Q: What surface does the binder cover on this target, a bacterial antitoxin of the MqsA family? The binder is a nanobody, numbered sequentially along its chain.

Target: MKCPLCGKGTLVPEVREETCEYLGKSINIQMPGKYCSSCGDGIFSTSETEYYLETVKAFRAQVDSEPLPPAAIRKVRKRLKLTQKRAGEIFGGGIRAFSQYERGITRPGKAADTLLRLLDRHPELLKEVAN

Starting design: EVQLVESGGGLVQPGGSLRLSCAASGRTVSDYTMGWYRQAPGKGRELVAGILKSGNRTGYADSVKGRFTISRDNAKNTLYLQMNSLRPEDTAVYYCAFLQGSIAFSREALYDYWGQGTLVTVSS

Backbone model:
Amino acid sequence: MKCPLCGKGTLVPEVREETCEYLGKSINIQMPGKYCSSCGDGIFSTSETEYYLETVKAFRAQVDSEPLPPAAIRKVRKRLKLTQKRAGEIFGGGIRAFSQYERGITRPGKAADTLLRLLDRHPELLKEVAN
Amino acid sequence: EVQLVESGGGLVQPGGSLRLSCAASGRTVSDYTMGWYRQAPGKGRELVAGILKSGNRTGYADSVKGRFTISRDNAKNTLYLQMNSLRPEDTAVYYCAFLQGSIAFSREALYDYWGQGTLVTVSS
């Protein structure tokens, strides 16, 4: 069966491993489908697509139920263009808090964790919480 | 929410050319499977072209094959769509989109990040 997107390969039934990353965590998903031997594009049934989307949704919900890992905290702070000192002033915990969070020594409380996640998604709101 | 920024849209005559660009601040384009989608007025969004995360593997919708070329410039961290021999039916808002995975570029539902879109109008 000739690939409809590249016109060069054939669609071959296969299971390929897909890595999904979220907030410093990852999961490997075994993804059945028909894959083009040339361009690599995967074609999925409705049930295969639903399986993937529900697996990603469940993974992200599990990660959201846990505190942000230290590496994710650092990434969020850097995306917001904040020093560790300034982040401590904004999110609380004082000027040393983010050094400790990012080294894994302590973890932010639920409120600070939630605000970090919110500002990562909506960085424009930073101006409303920082003067 | 993460923003992808398209540019290069505009008004062009039939038979003309445009080059669309998509920039992703703070993200490395080589880490993503990427695609261009378009949405004409009153219609659903459709795939135009895709490029898999791992290099030069690309695919195109039948309606644009031979006229459009997707490419990625890792040094400039930019995705491109070169559009040649434009037709009135190519009029649409064009969106770039990023997908973390490496297994598909043609499945709209799998894309995580979308740009705001850039309008291309092909008219006399």

A: It covers a loop region around the target's L5 and C39, strands carrying E18, D41 and G42, the loop residue F44, and a helical face with Y52, L53 and R60. The binder's CDR3 makes most of the contacts, joined by CDR2 and framework residues such as Y60 and K65. All structures and binding outcomes here are computed, and none is measured.

Q: Is F105W, in CDR3, predicted to improve recognition of the target?

A: No, predicted recognition worsens greatly. The binder's F105 rests against the target's L5, C39 and D41, and its backbone hydrogen-bonds to D41. With tryptophan, no reliable pose emerges. The larger ring system may not fit there.

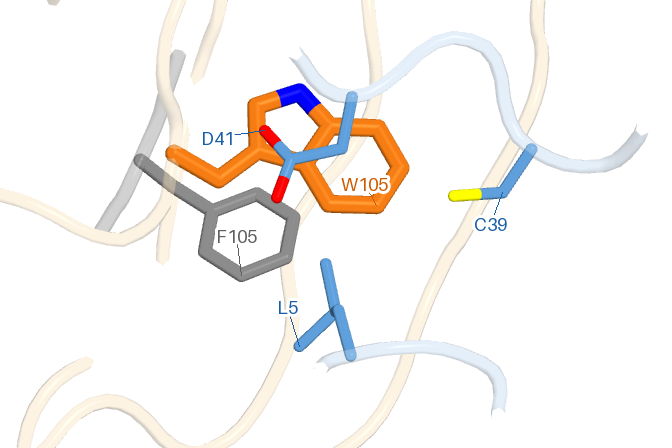
F105W beside the target's L5, C39 and D41, with the old side chain gray, the new one orange and target residues blue. Only one of the repeated predictions is pictured each time, with dashes for its possible hydrogen bonds; only those that persist from model to model count as bonds in the text.

Q: In which direction does L110F, also in CDR3, push predicted binding?

A: Upward. Leucine lies against the target's F44, Y52 and L53. Phenylalanine keeps those contacts and also reaches T49, probably because a broad ring covers this largely hydrophobic patch more fully. The variant becomes the running best.

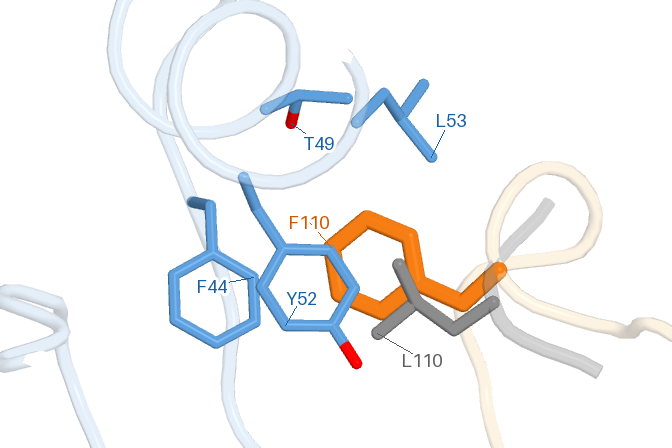
L110F with the target's F44, T49, Y52 and L53.

Q: Does A109P, next door, leave predicted binding unchanged?

A: No, it falls steeply. Alanine only grazes the target's L53, yet the proline variant has no dependable pose. That light contact explains little. Proline restricts the backbone and removes its amide hydrogen, so it may distort CDR3.

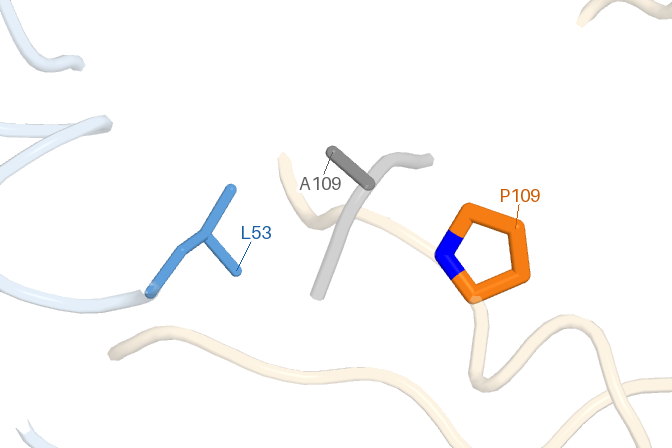
A109P laid onto the earlier design's pose, with the target's L53.

Q: Should F105N improve or spoil binding?

A: It is predicted to spoil it badly, and its placement on the target becomes uncertain. A small polar amide presumably cannot replace the ring's nonpolar contact with the target's L5 and C39.

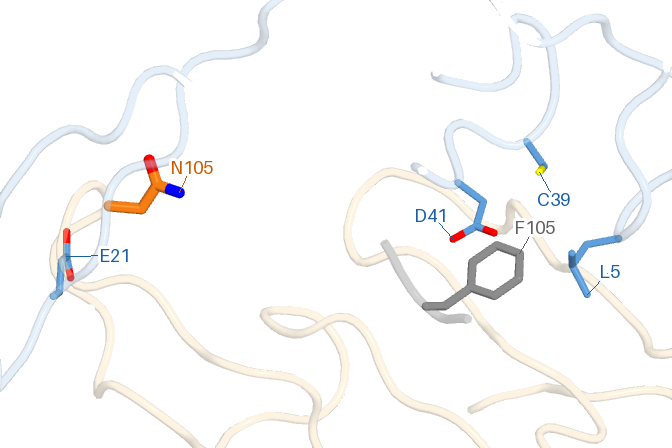
F105N laid onto the earlier design's pose, with the target's L5, E21, C39 and D41.

Q: Is the F105L variant expected to bind worse than the running best?

A: Yes, far worse, again without a trustworthy pose. Leucine is hydrophobic but shorter and branched, which suggests that the site formed by the target's L5, C39 and D41 selects for shape as well.

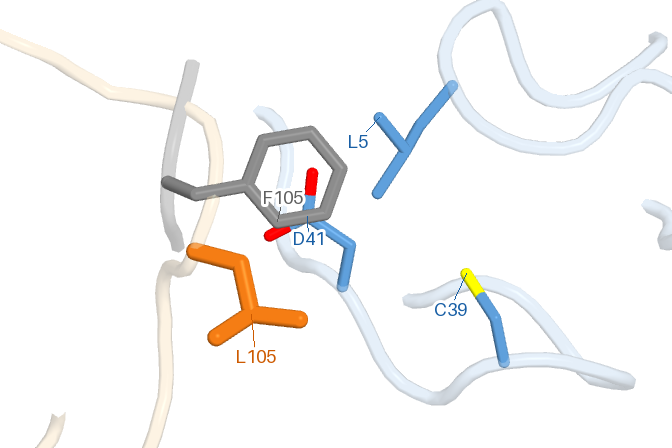
F105L with the target's L5, C39 and D41.

Q: Does F110A give better predicted recognition?

A: No, much poorer. The ring spans the target's F44, T49, Y52 and L53, and cutting it to a methyl group leaves no convincing pose. That patch probably needs a sizeable side chain over it.

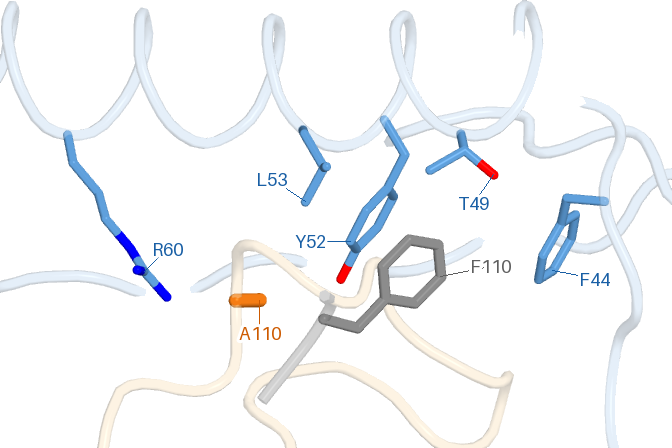
F110A laid onto the earlier design's pose, with the target's F44, T49, Y52, L53 and R60.

Q: Which way does S106K, in CDR3, move predicted binding?

A: Sharply downward. Serine touches the target's L5 and hydrogen-bonds to D41 through both its backbone and its side chain. Lysine could in principle pair with an aspartate, but no settled pose appears. It is probably too long for a place where a short hydroxyl already reaches.

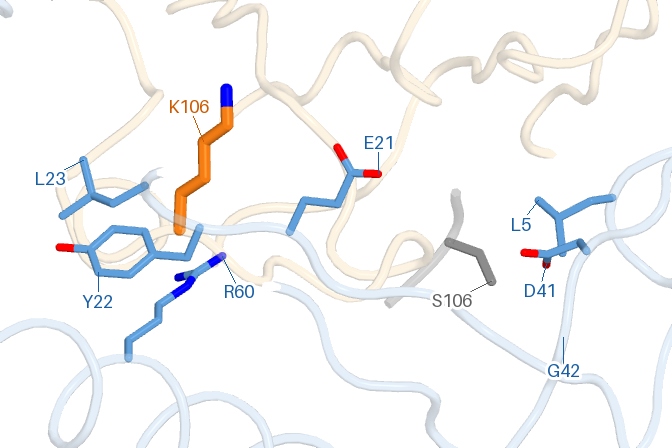
S106K laid onto the earlier design's pose, with the target's L5, E21, Y22, L23, D41, G42 and R60.

Q: Is predicted binding the same with T58I, in CDR2?

A: No, it goes down. Threonine brushes the target's C6 and C39, and isoleucine only C39. Nearby, the binder's Y60 loses its backbone hydrogen bond with the target's L5. The binder's K65 gives up its bond to P4 and its packing on L5, instead bonding to the backbone of L5 and C6 and lying against C6. The cost may come from this shift along the target's loop.

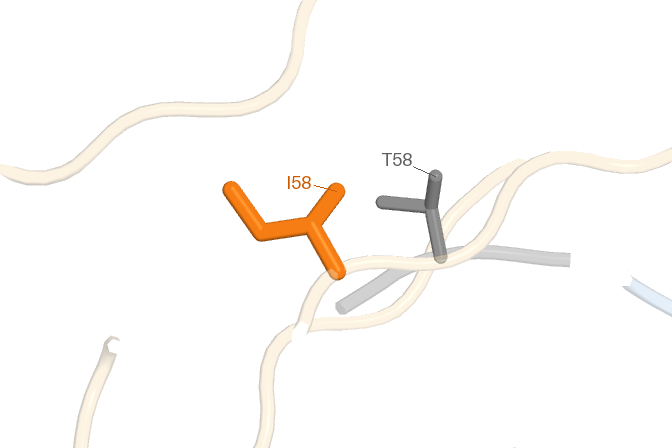
T58I, with no target residue close enough to be drawn.

Q: Is R107N, in CDR3, expected to help or harm binding?

A: It is expected to help. Arginine leans on the target's F44, whereas asparagine hydrogen-bonds to T49. A short, neutral amide seems to suit this spot better than a long, flexible, charged chain. R107N joins L110F in the running best.

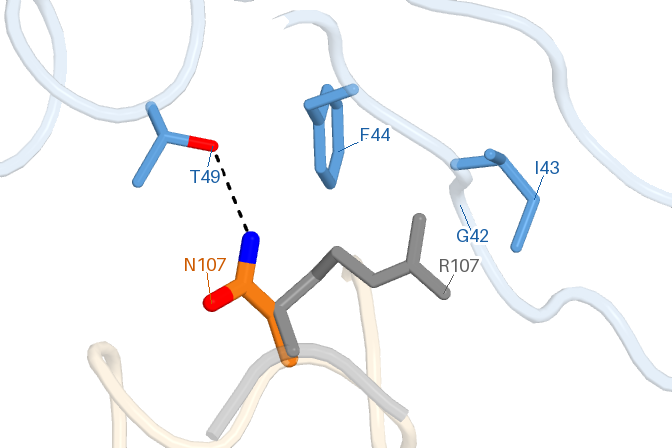
R107N with the target's G42, I43, F44 and T49.

Q: Should the F105Y variant bind worse than the running best?

A: Yes, it is predicted to bind far worse. Tyrosine keeps the contacts with the target's L5 and D41, including the backbone hydrogen bond, but loses C39. The binder's K65 also lets go of P4 and L5, and its I103 leaves Y52. The added hydroxyl seems hard to accommodate without displacing the binder.

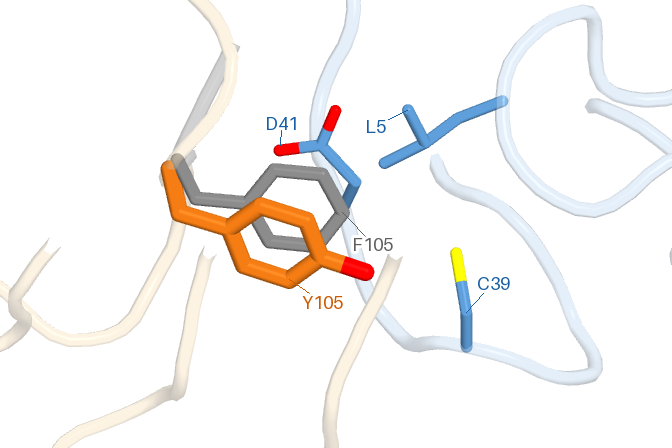
F105Y with the target's L5, C39 and D41.

Q: Does N107D improve recognition in the predictions?

A: No, it worsens greatly. Asparagine hydrogen-bonds to the target's T49, while the similarly sized aspartate yields no reliable pose. Aspartate cannot donate a side-chain hydrogen bond, and its negative charge may be unwelcome near acidic target residues such as E48.

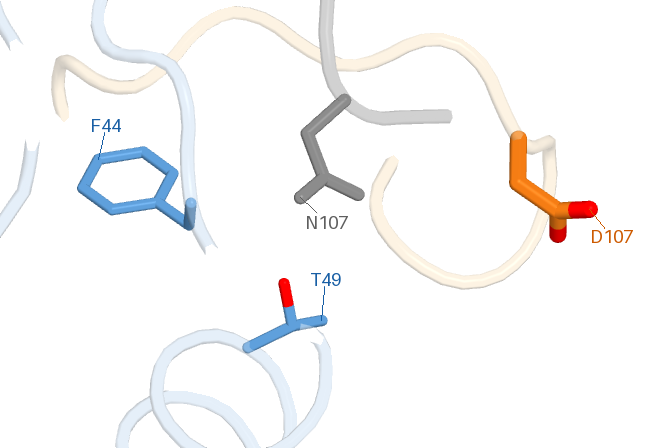
N107D laid onto the earlier design's pose, with the target's F44 and T49.

Q: In which direction does L99W, in CDR3, take predicted binding?

A: Upward. Leucine has no consistent contact with the target, but tryptophan reaches Y52. The binder's I103 leaves Y52 and gains a backbone hydrogen bond to E18, while its Q100 settles against C20. The large ring plausibly covers Y52 and lets the loop sit better along the target's strand. The running best now carries L99W, R107N and L110F.

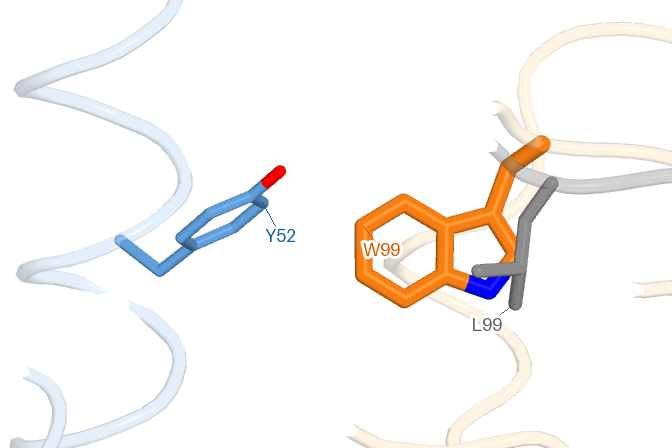
L99W with the target's Y52.

Q: On this running best, does F105N leave predicted binding as it is?

A: No, it drops heavily, and again there is no credible pose. The replacements gained since its earlier appearance evidently do not make up for losing the ring against the target's L5, C39 and D41.

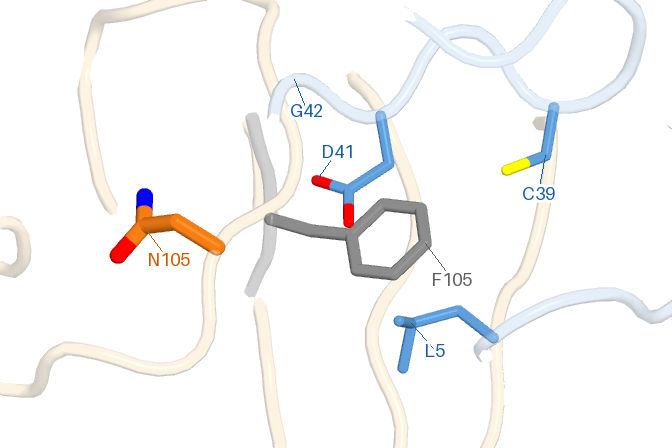
F105N laid onto the earlier design's pose, with the target's L5, C39, D41 and G42.

Q: Does A104Y, in CDR3, tend to improve or spoil predicted binding?

A: It spoils it severely. Alanine sits against the target's G42, and tyrosine instead meets Y35, D41 and F44. The binder's R57 gains contacts with C39 and G40, and its I103 with R16. However, its L52 leaves G40, and its Y60 and K65 lose their hydrogen bonds to L5 and P4. The bulky ring seems to find new partners only by shifting the binder out of its seat.

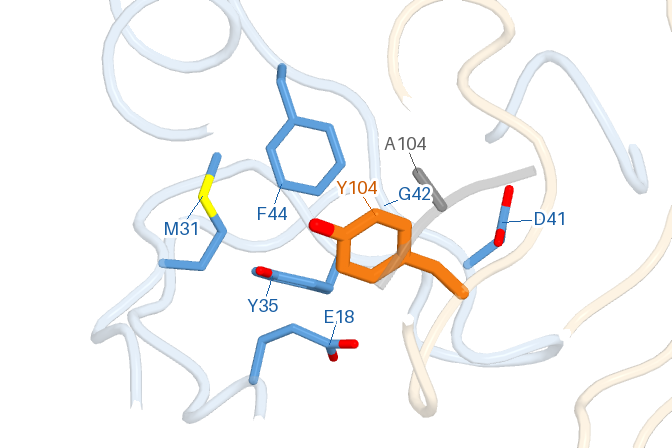
A104Y with the target's E18, M31, Y35, D41, G42 and F44.

Q: With the current replacements in place, is F110A expected to bind worse than the running best?

A: Yes, far worse, although this time there is a pose. Phenylalanine now contacts the target's F44, T49 and Y52, and alanine keeps only Y52. The binder's A104 moves onto F44, its S106 bonds to the backbone of G42, and its R57 replaces L52 against G40. Its Y60 and K65 lose their bonds to L5 and P4. The ring apparently helps position the whole interface.

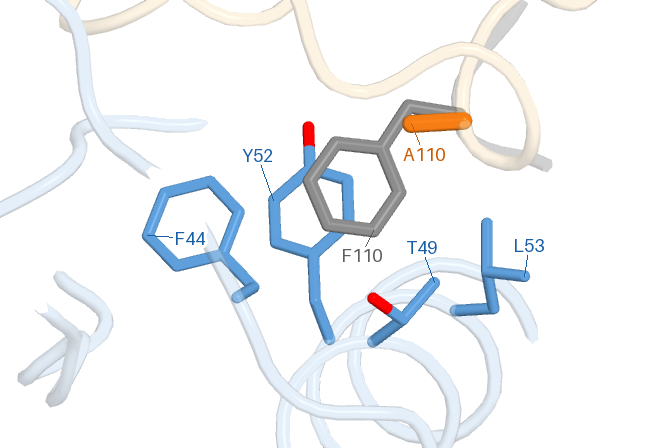
F110A with the target's F44, T49, Y52 and L53.

Q: Is recognition predicted to be better with F110Y?

A: No, worse. Tyrosine touches the same target residues, F44, T49 and Y52, so the contacts do not explain the decline. One possibility is that its hydroxyl becomes partly buried without a partner.

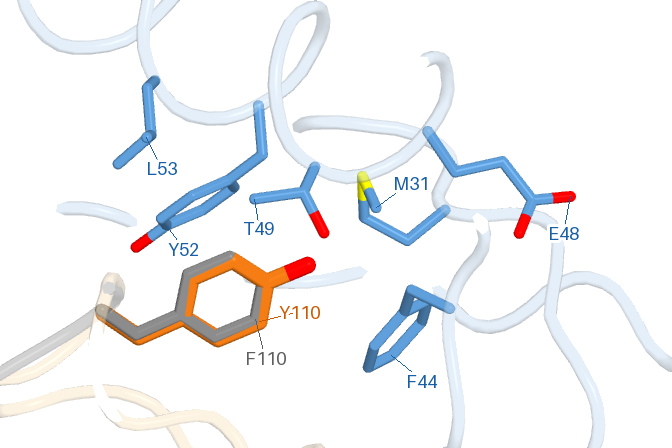
F110Y with the target's M31, F44, E48, T49, Y52 and L53.

Q: Which way does G59S, in CDR2, push predicted binding?

A: Downward. Glycine just skims the target's L5 and C6, while serine presses against L5 and C39. The binder's Y60 loses its backbone bond to L5, and its K65 trades P4 and L5 for a bond to C6. Farther away, the binder's E1 gains a backbone bond to D120 and its R27 meets R79. Even a small side chain here may nudge the framework off the target's loop.

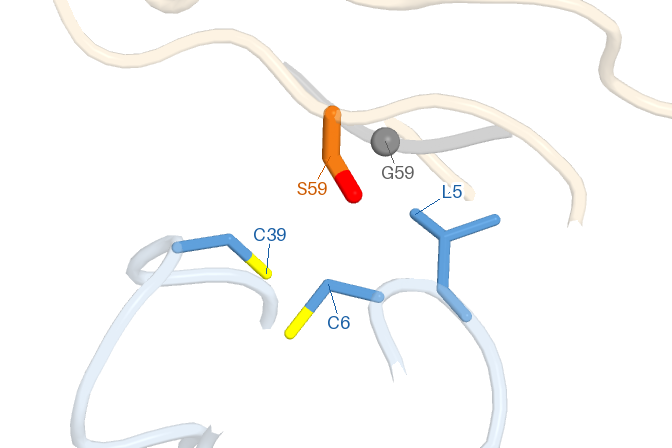
G59S with the target's L5, C6 and C39.

Q: Does S106N leave predicted binding unchanged?

A: No, it goes down. Asparagine keeps the backbone hydrogen bond to the target's D41 and adds contact with L5, but serine's side-chain bond to D41 is gone. The binder's R27 also comes against R79. Together with the lysine result, this suggests that the position needs a short hydroxyl aimed at D41.

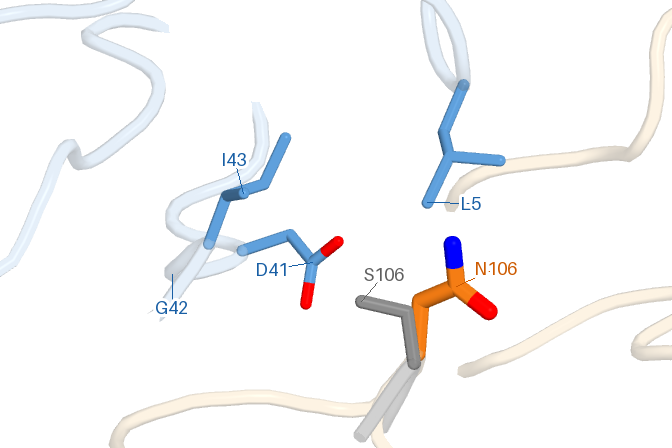
S106N with the target's L5, D41, G42 and I43.

Q: Which design is best overall?

A: The one carrying L99W/R107N/L110F, all in CDR3. It is predicted to bind far better than the starting design, and its interface is modelled with confidence.

Final design: EVQLVESGGGLVQPGGSLRLSCAASGRTVSDYTMGWYRQAPGKGRELVAGILKSGNRTGYADSVKGRFTISRDNAKNTLYLQMNSLRPEDTAVYYCAFWQGSIAFSNEAFYDYWGQGTLVTVSS

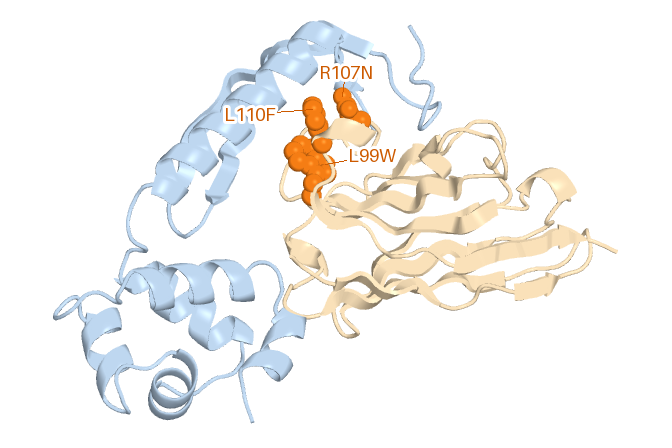
The whole final complex, with the target pale blue, the binder pale orange and the side chains that differ from the start as orange spheres.

Q: What does this target want from a binder?

A: The predictions favor aromatic CDR3 side chains on separate patches. The binder's F105 fits against the target's L5, C39 and D41, where tryptophan, tyrosine, leucine and asparagine all fare far worse. Its F110 covers F44, T49 and Y52 better than leucine, tyrosine or alanine does, and its W99 adds contact with Y52.

Between these, they favor compact residues: alanine at binder position 104 against the target's G42, serine at 106 bonded to D41, and neutral asparagine at 107 bonded to T49. The modelled interface also includes the binder's Q100, S102 and I103 along the target's strands and a salt bridge from its D112 to R60, though no variant tests those positions.

The predictions argue against bulk at binder positions 104 and 106, negative charge at 107 and proline at 109. They also favor keeping T58 and G59, whose replacement disturbs the hydrogen bonds from the binder's Y60 and K65 to the target's L5 and P4. Several poorer variants gain new contacts while losing those bonds, so added contact is best sought where it leaves that loop undisturbed.